A minibinder for the ribosome maturation factor RimP

The target is the ribosome maturation factor RimP from an actinomycete, a protein that helps bacteria assemble the small ribosomal subunit. The chosen site poses a mixed chemical problem. Greasy side chains sit on a helix beside the exposed edge of a strand, and around them lie acidic and basic groups, close enough together that one binder must satisfy both. A binder that only buries oil leaves the charges unpaired, and one that only pairs charges leaves the greasy surface in water. The binder here is a 74-residue minibinder, with strands that can line up against the target's strand and a long helix that can lie across its helix.

Target sequence: MKKESIVAAIEPAINELNLFLEDVVITLAGKHSMLRILIDGETGLSMDQVTEASFKISEIIDQLPEIGQTPFTLEVSTPGAEYPLTLPRHWFKNLNRLVSVTLLNGEKFVSRITSIENDQITFSDAKANITSAKVSDIKSAYVEIEFK
Starting binder sequence: MSELEVELTEDEERGQYELEFTLKPPGKPEKRFRLSIDKGQNEDEDPESILEKQEEKVEKYFEKYLEKLEEEEQ

Folding the sequences together gives this model.
């Protein structure tokens, strides 16, 4: 089972659903395989969308000759807090979310994304202080889990 | 007897809802699904409502899946 073959098979169908394929991860564990498909939309995903996408993905994968009769678990998810924000759509999807940012200069802060324009991200912290940074100056950024 | 298992759980460390279901067609291998979405982008619905809606979709899908398997054997 090769990642490139799976990507080529499923990405067109995912795009037809107006979704983005973010990653494909294959894990082989003895008699079982896990196939993890990360997908996303411009504004995020509902469980309805993920469920319907999983049915379509599963049907396509069932037709692939390299899958054979090996049992596998199909995992379909949106990128969670452990996945870094690296593309413009990742930042845009998380507008108004709290993020942990590390700048190339080593500065770290936690702040809420308030706007995105021309590769510049504007943030607001809990005290309403406004800051901004260019995407090119950001080393890493991750969504923070908020307790409500 | 054909069986379907569906469960919704919350992953607080990742901030996600996780839906797991397993299709168990008679005499055929199991088919396992694990689906996850962000809770922060799905604040409008409670977990019980999400589970009920997805259970219905999965049940209908499973029925169609069983029909396809029967047709392939003929």

On the target's helix, M47, V50 and F55 supply the greasy surface, S54 and S58 add small polar groups, and D48, E52, E59 and D62 add negative charge. The target strand from T73 to T78 offers backbone hydrogen bonds, with E75 pointing a negative charge at its neighbors. Farther along lie the basic residues K93, R97 and K148. In the starting model, binder strand 31 to 38 pairs with the target strand, while binder residues I50, Q54, K57 and Y61 line the helix that faces the target's helix. All structures and effects described here are computed, not measured: each effect rests on an interface score from a structure prediction model. Each step changes the parent, meaning the best design so far.

The first step is the substitution K31W. In the parent, K31 sits on the central binder strand, hydrogen-bonds to the target's S58 and forms a salt bridge with D62. The substitution is predicted to weaken binding by a large margin, so the parent stays as it is. W31 lies against I61, F72 and L74 instead, and binder Q16 loses its hydrogen bond to the backbone of T78. The likely reason is that the new greasy contacts don't repay the lost charge pairing with D62.

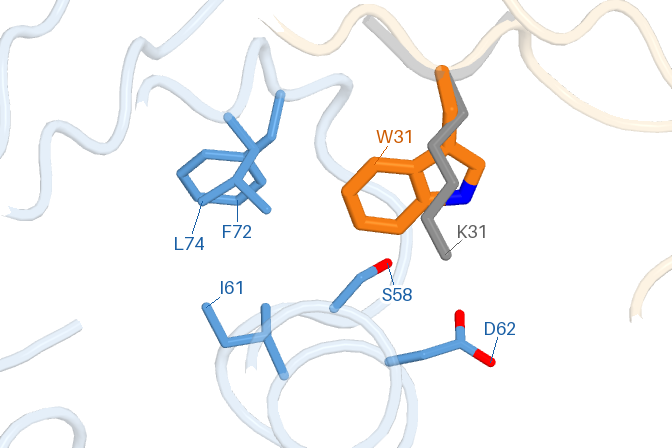
Close-up of K31W, with the old side chain in gray, the new one in orange and target residues S58, I61, D62, F72 and L74 in blue. Dashes in these pictures mark polar contacts in a single prediction; the text counts only contacts that most of the models share.

The next step is V6I, on the first binder strand. V6 has no lasting contact with the target. The new design scores above the parent and becomes the parent, so I6 is carried forward. I6 doesn't reach the target either, so the contacts don't explain the gain. An inference is that the slightly larger greasy side chain helps the binder's own packing.

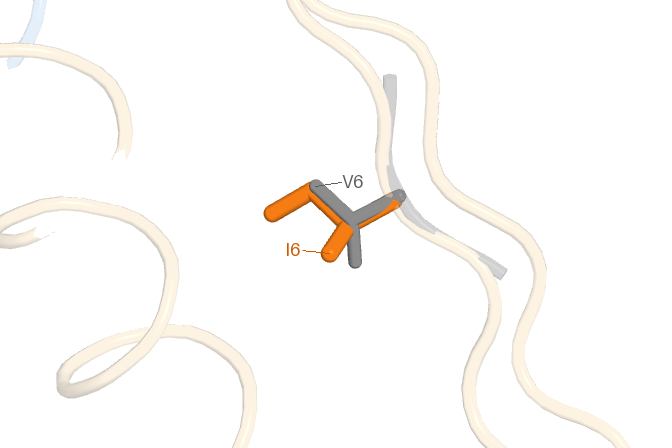
Close-up of V6I, where no target residue is close enough to be drawn.

R34N returns to the central strand. R34 makes backbone hydrogen bonds with the target's L74 and V76, and its side chain lies along E75 and forms a salt bridge with it. With asparagine there, the modelled interface deteriorates, and R34 is kept. N34 holds the backbone bonds and still touches E75, but the salt bridge is gone. Farther off, Q41 loses its contacts with K93. The loss of the ion pair with E75 is the simplest explanation.

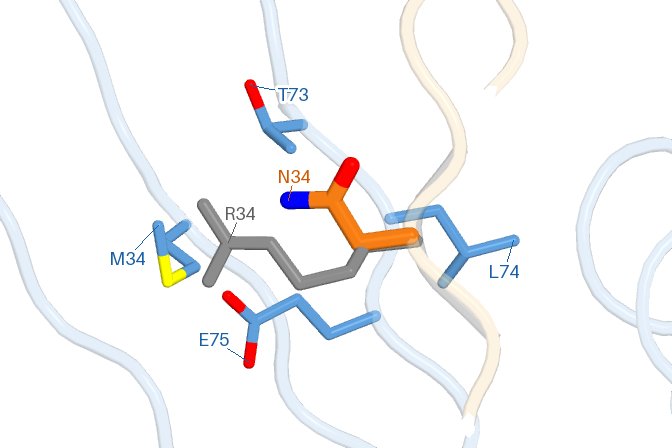
Close-up of R34N, with target residues M34, T73, L74 and E75.

Three substitutions come together in the next step: Q16F, Q54H and Y61E. Q16 only grazes T78 and G80. Q54, on the binder helix, rests on M47 and hydrogen-bonds to D48 and T51, while Y61 lies against F55. The combination scores far below the parent and is dropped. F16 sits against G80, H54 keeps M47 and D48 but loses T51, and E61 touches T51 and F55 with its negative charge close to the target's E52. Repulsion between those two acids probably contributes, though the trio can't be separated.

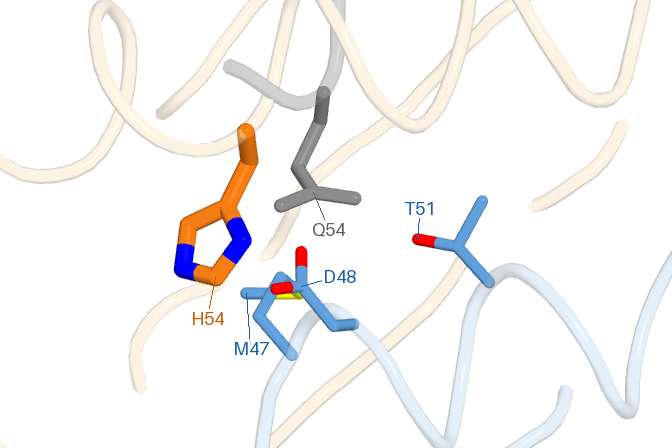
Close-up of Q54H, with target residues M47, D48 and T51.

The following step joins R14A, K57P and Y61F. R14 is in a loop, in a salt bridge with the target's E82 but also near the like charge of the target's R36. K57 lies against D48 and pairs with E52, and Y61 covers F55. Together the three are predicted to be tolerated, with the score about level, and the parent is retained. A14 only brushes I145, P57 shifts to F55, and F61 touches F55 and E59. Two salt bridges vanish without a visible penalty. The added contact with F55 may compensate, but the grouping leaves that open.

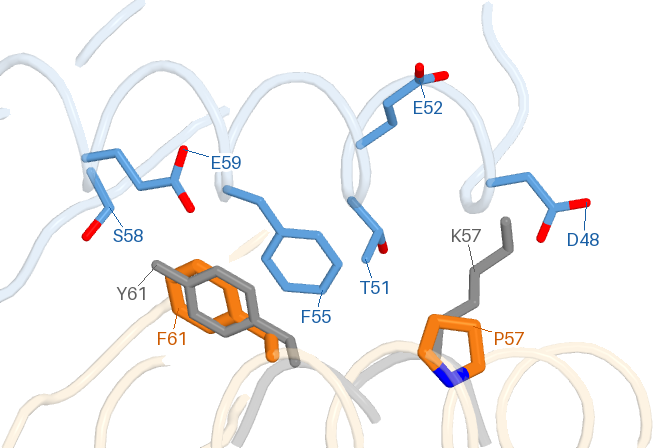
Close-up of Y61F and K57P, with target residues D48, T51, E52, F55, S58 and E59.

L35W tests the greasy center of the strand. L35 fits among V50, T51, S54 and V76 of the target. The larger ring is predicted to weaken binding, and leucine stays. W35 reaches M47, V50, T51, S54 and T78 and even hydrogen-bonds to S54, but the whole binder settles in a different position. In the move, L19 leaves M47, F21 leaves F55 and R32 leaves T73. Tryptophan is probably too big for the space that leucine fills, so its own contacts come at its neighbors' expense.

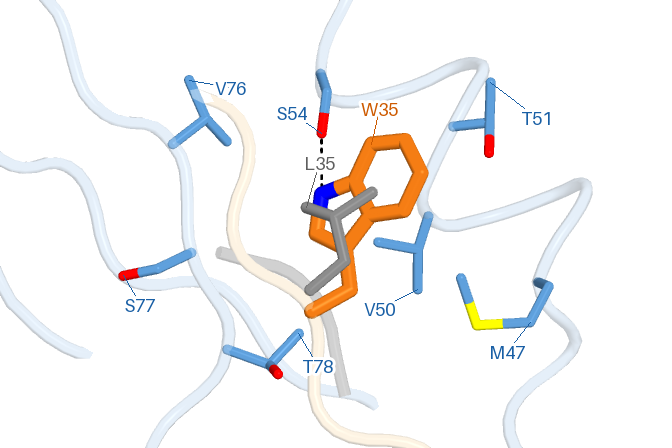
Close-up of L35W, with the old binder laid onto the new pose and target residues M47, V50, T51, S54, V76, S77 and T78.

N42W concerns a loop residue whose side chain hydrogen-bonds to the backbone of the target's L45. The design with tryptophan scores below the parent, and N42 remains. W42 finds no lasting contact, and neighboring Q41 loses its touch on G44. A likely reading is that the bulky, mostly greasy ring can't replace the small polar group that served L45.

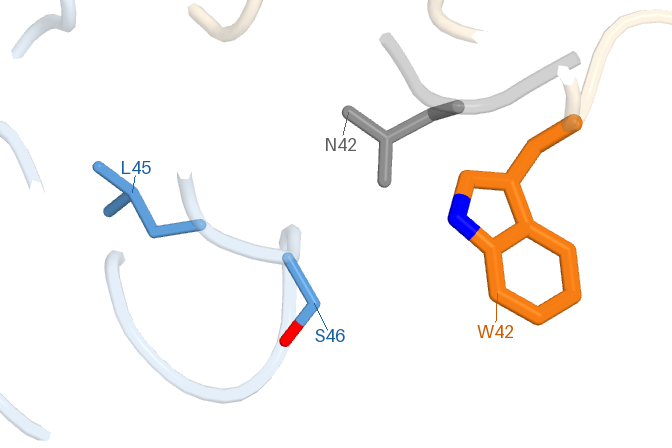
Close-up of N42W, with target residues L45 and S46.

Another trio follows: Y17W, S36R and E43P. Y17 only skims M47. S36 makes backbone hydrogen bonds with V76 and T78 and rests on S77, and E43 forms a salt bridge with K148. The score hardly moves, and none of the three is carried forward. W17 touches M47 as lightly as before, R36 keeps the contacts of S36, and P43 has no lasting contact. The backbone of D38 gains a hydrogen bond to T78, which may help offset the lost pairing with K148.

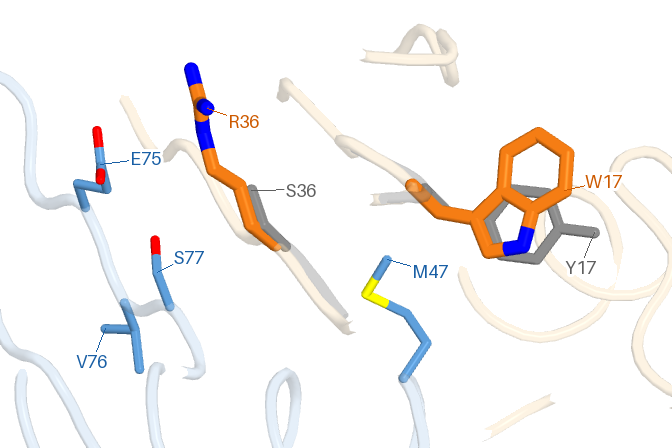
Close-up of S36R and Y17W, with target residues M47, E75, V76 and S77.

R34Y, L35I and Q54R are made together. As before, R34 pairs with E75, L35 is set among V50, T51, S54 and V76, and Q54 rests on M47 with hydrogen bonds to D48 and T51. The modelled interface deteriorates sharply, and the parent is unchanged. Y34 keeps the backbone bonds and lies on T73 and E75, I35 no longer reaches V76, and R54 gains a salt bridge with D48. Elsewhere, R32 loses its contacts with T73 and L74, and F21 loses F55. The missing pair between residue 34 and E75 may again matter, but three changes at once hide the share of each.

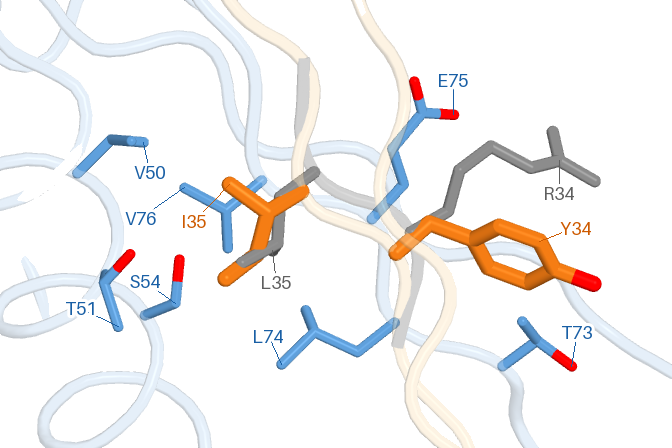
Close-up of R34Y and L35I, with target residues V50, T51, S54, T73, L74, E75 and V76.

The next combination is L8R, E13K and R34K. L8 grazes M47, E13 grazes I145, and R34 has its backbone bonds and its salt bridge with E75. This set is predicted to be strongly damaging, and all three residues revert. R8 has no lasting contact, while K13 lightly touches A81, E82 and I145. K34 carries the same charge as arginine and still lies on E75, yet the model shows no salt bridge there. L35 also slips from S54 and V76. Positive charge alone may not be enough at position 34, although L8R and E13K could share the cost.

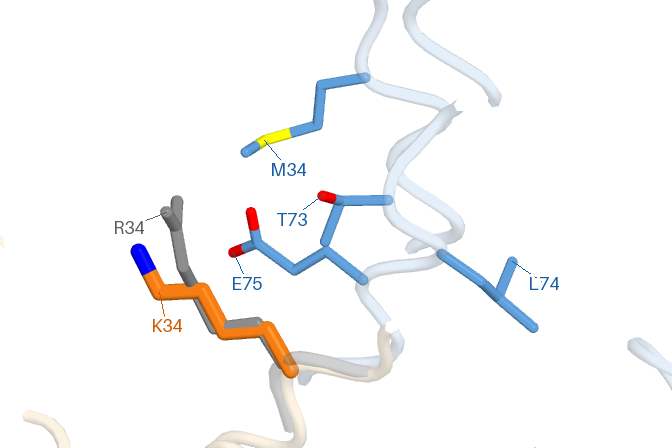
Close-up of R34K, with target residues M34, T73, L74 and E75.

Q41N, E43R and Y61P come next. Q41 touches G44 and K93 and hydrogen-bonds to N94 and to the backbone of K93. E43 pairs with K148, and Y61 covers F55. The trio scores far below the parent and isn't kept. N41 is left with only light contact with G44 and L45, R43 faces the like charge of K148, and P61 still rests on F55. N42 loses its bond to L45, and K57 its pairing with E52. The shorter side chain at 41 and the repulsion at 43 are both plausible causes, and this step can't rank them.

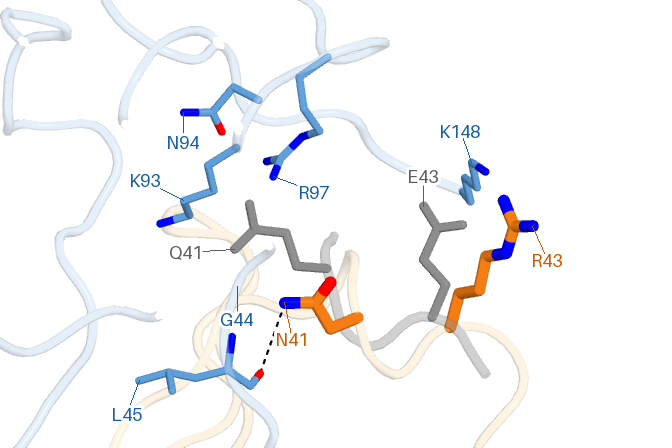
Close-up of Q41N and E43R, with target residues G44, L45, K93, N94, R97 and K148.

K53Q is a single substitution on the binder helix, where K53 forms a salt bridge with D48. It is predicted to be tolerated, with no real change, and lysine stays in the parent. Q53 barely reaches D48. That ion pair seems to add little, perhaps because K57 and Q54 also attend to D48.

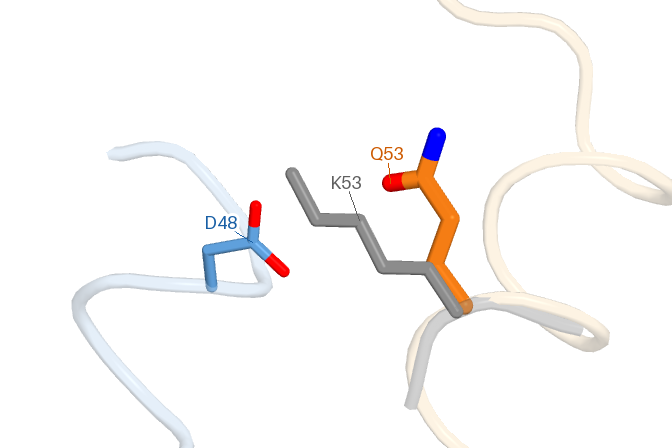
Close-up of K53Q, with target residue D48.

The next step brings S36R, G40Y and Q41D together. S36 offers its backbone to V76 and T78 and rests on S77, G40 lightly touches R97, and Q41 has its contacts with G44, K93 and N94. The modelled interface improves, and all three substitutions join I6 in the new parent. R36 keeps the backbone bonds and adds a salt bridge with E75. Y40 lies against R97, E146 and K148, and D41 pairs with K93. The backbone of D38 also gains a bond to T78. New charge pairs at both ends of this stretch fit the improvement, but it belongs to the trio, not to any one member.

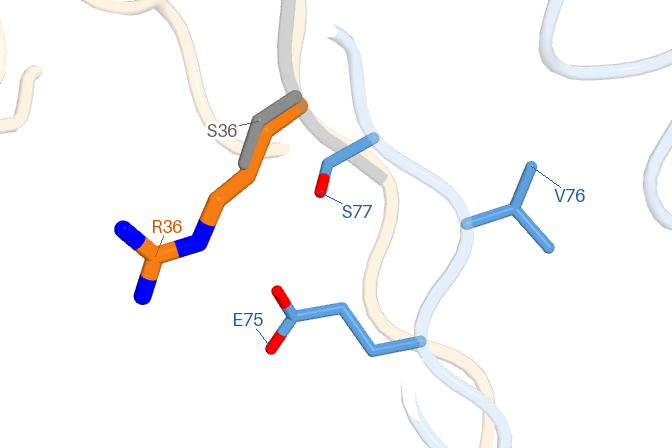
Close-up of S36R, with target residues E75, V76 and S77.

F33Q, I37M and Y40E are tried on this new parent. F33 is buried against S54, S58 and L74, I37 against S46, M47 and V50, and Y40 lies over R97, E146 and K148. The design scores below the parent and is set aside. Q33 hydrogen-bonds to S58 and touches L74, M37 keeps M47 and V50, and E40 pairs with R97. F21 loses F55, and L35 loses V50. Replacing aromatic F33 with a polar side chain at a greasy spot is a likely contributor, and the new ion pair at 40 doesn't rescue the set.

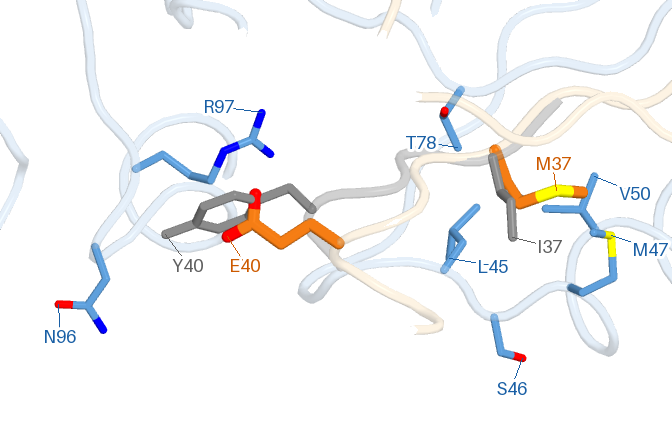
Close-up of I37M and Y40E, with target residues L45, S46, M47, V50, T78, N96 and R97.

I37A then cuts the same isoleucine, with its contacts to S46, M47 and V50, down to a methyl group. The prediction barely changes, and I37 is retained. A37 still touches M47. F21 and L35 lose contacts with F55 and V50, but Q16 and D38 gain hydrogen bonds to T78, and N42 moves onto S46. Those polar gains may balance the lost greasy contact.

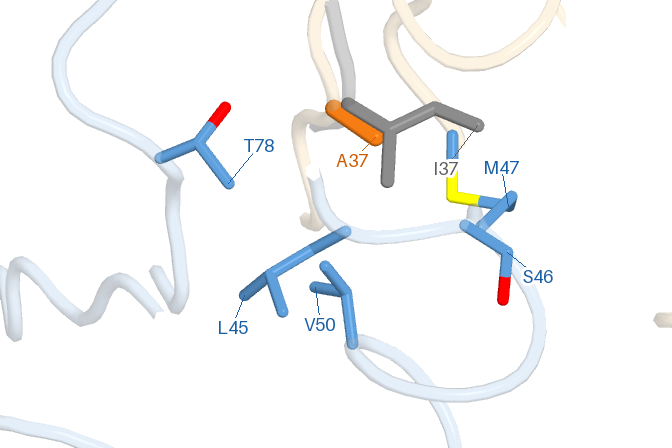
Close-up of I37A, with target residues L45, S46, M47, V50 and T78.

D38H changes the end of the strand. D38 bonds to T78 through its backbone and pairs with R97 through its side chain. Histidine here is predicted to weaken binding, and aspartate stays. H38 hydrogen-bonds to T78 and to the backbone of P79, but the salt bridge with R97 is lost, as are Q16's bond to T78 and Y40's contact with E146. Without a negative charge, residue 38 can't pair with R97, which probably outweighs the new bonds.

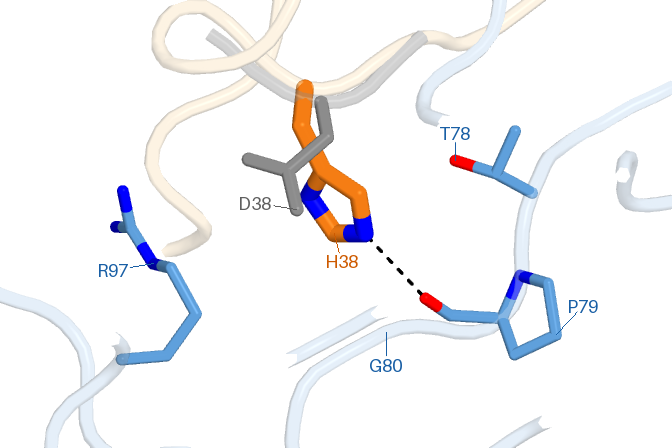
Close-up of D38H, with target residues T78, P79, G80 and R97.

Y61F is now tested alone. Y61 covers F55 from the binder helix. The substitution leaves the score about where it was, and tyrosine is kept. F61 touches F55 and E59, and K57 also moves onto F55, while F33 loses S54. The hydroxyl group seems to matter little, since an aromatic ring covers F55 either way.

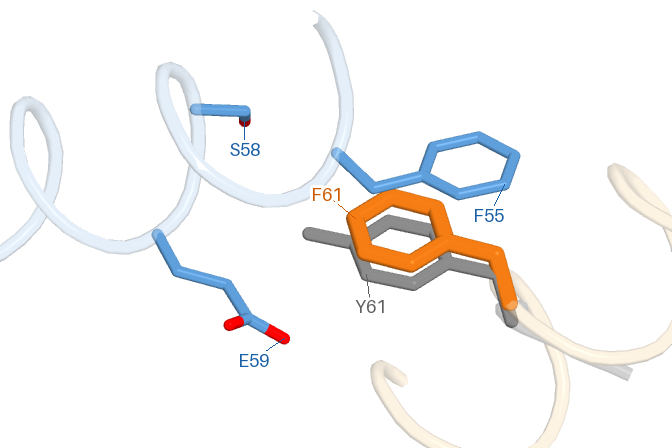
Close-up of Y61F, with target residues F55, S58 and E59.

R36E, I50P and K57E form another trio. The binder's R36 pairs with E75, bonds through its backbone to V76 and T78 and rests on S77. I50 lies on M47, and K57 pairs with D48 and E52. The combination is predicted to be highly damaging, and the parent stands. E36 keeps only the backbone bond with T78, P50 still touches M47, and E57 merely brushes F55. Two positive charges that faced target acids have become negative, which is a likely reason for much of the loss, though the effect of the proline can't be separated.

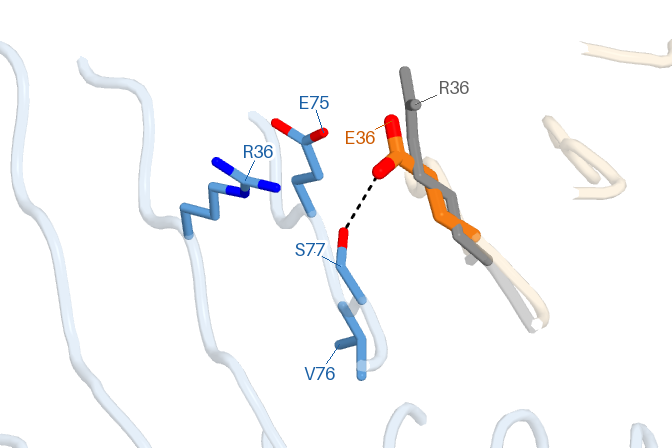
Close-up of R36E, with target residues R36, E75, V76 and S77.

V58I makes a small greasy residue on the binder helix slightly larger. V58 just reaches F55. The score is essentially unchanged, and valine remains. I58 lies more fully against F55, but that surface is already covered by F21 and Y61, so the extra contact may be redundant.

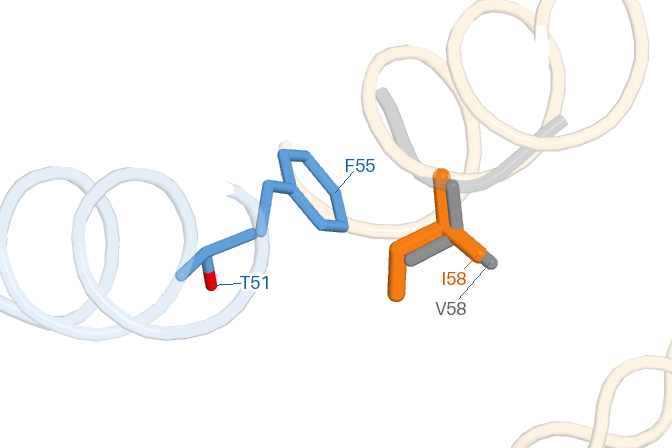
Close-up of V58I, with target residues T51 and F55.

The best design overall is therefore the parent that took up S36R, G40Y and Q41D on top of V6I. It is predicted to bind better than the starting design, and whether it binds in reality is unknown.

Final binder sequence: MSELEIELTEDEERGQYELEFTLKPPGKPEKRFRLRIDKYDNEDEDPESILEKQEEKVEKYFEKYLEKLEEEEQ

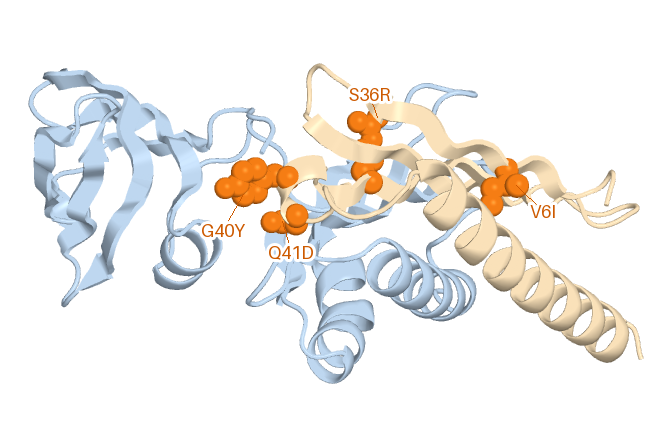
The whole final complex, with the target in pale blue, the binder in pale orange and the side chains that differ from the start as orange spheres.

What this target wants, as far as the predictions go, is a binder strand that pairs with the edge from L74 to T78 and carries the matching charges. The clearest evidence comes from single substitutions. Position 31 favors lysine, which serves S58 and D62, and a large greasy ring there is costly. Position 34 favors arginine paired with E75. Asparagine weakens the prediction by itself, and tyrosine and lysine appear only in sets that fare much worse. Position 38 favors aspartate near R97, and position 42 a small polar side chain that can reach the backbone of L45.

The greasy contacts need a good fit more than sheer size. Leucine suits position 35, where tryptophan displaces the binder. An aromatic ring at 61 covers F55, with or without its hydroxyl, whereas glutamate and proline occur there only in sets that score far lower. Position 37 is more forgiving, since alanine does about as well as isoleucine.

Other lessons are less certain because the changes came in groups. Arginine at 36, tyrosine at 40 and aspartate at 41 are favored together, facing E75, the R97 and K148 patch, and K93. Arginine at 36 was also neutral in a different set, so it may depend on its companions. The predictions advise against placing negative charge at 36, 57 or 61, near the target's acids, or positive charge at 43, near K148. Not every ion pair is worth defending, though: losing the one at 53 costs almost nothing, and those at 14, 43 and 57 disappear in sets that hold level. The gain from V6I, which touches nothing on the target, is a reminder that a residue away from the interface can matter too.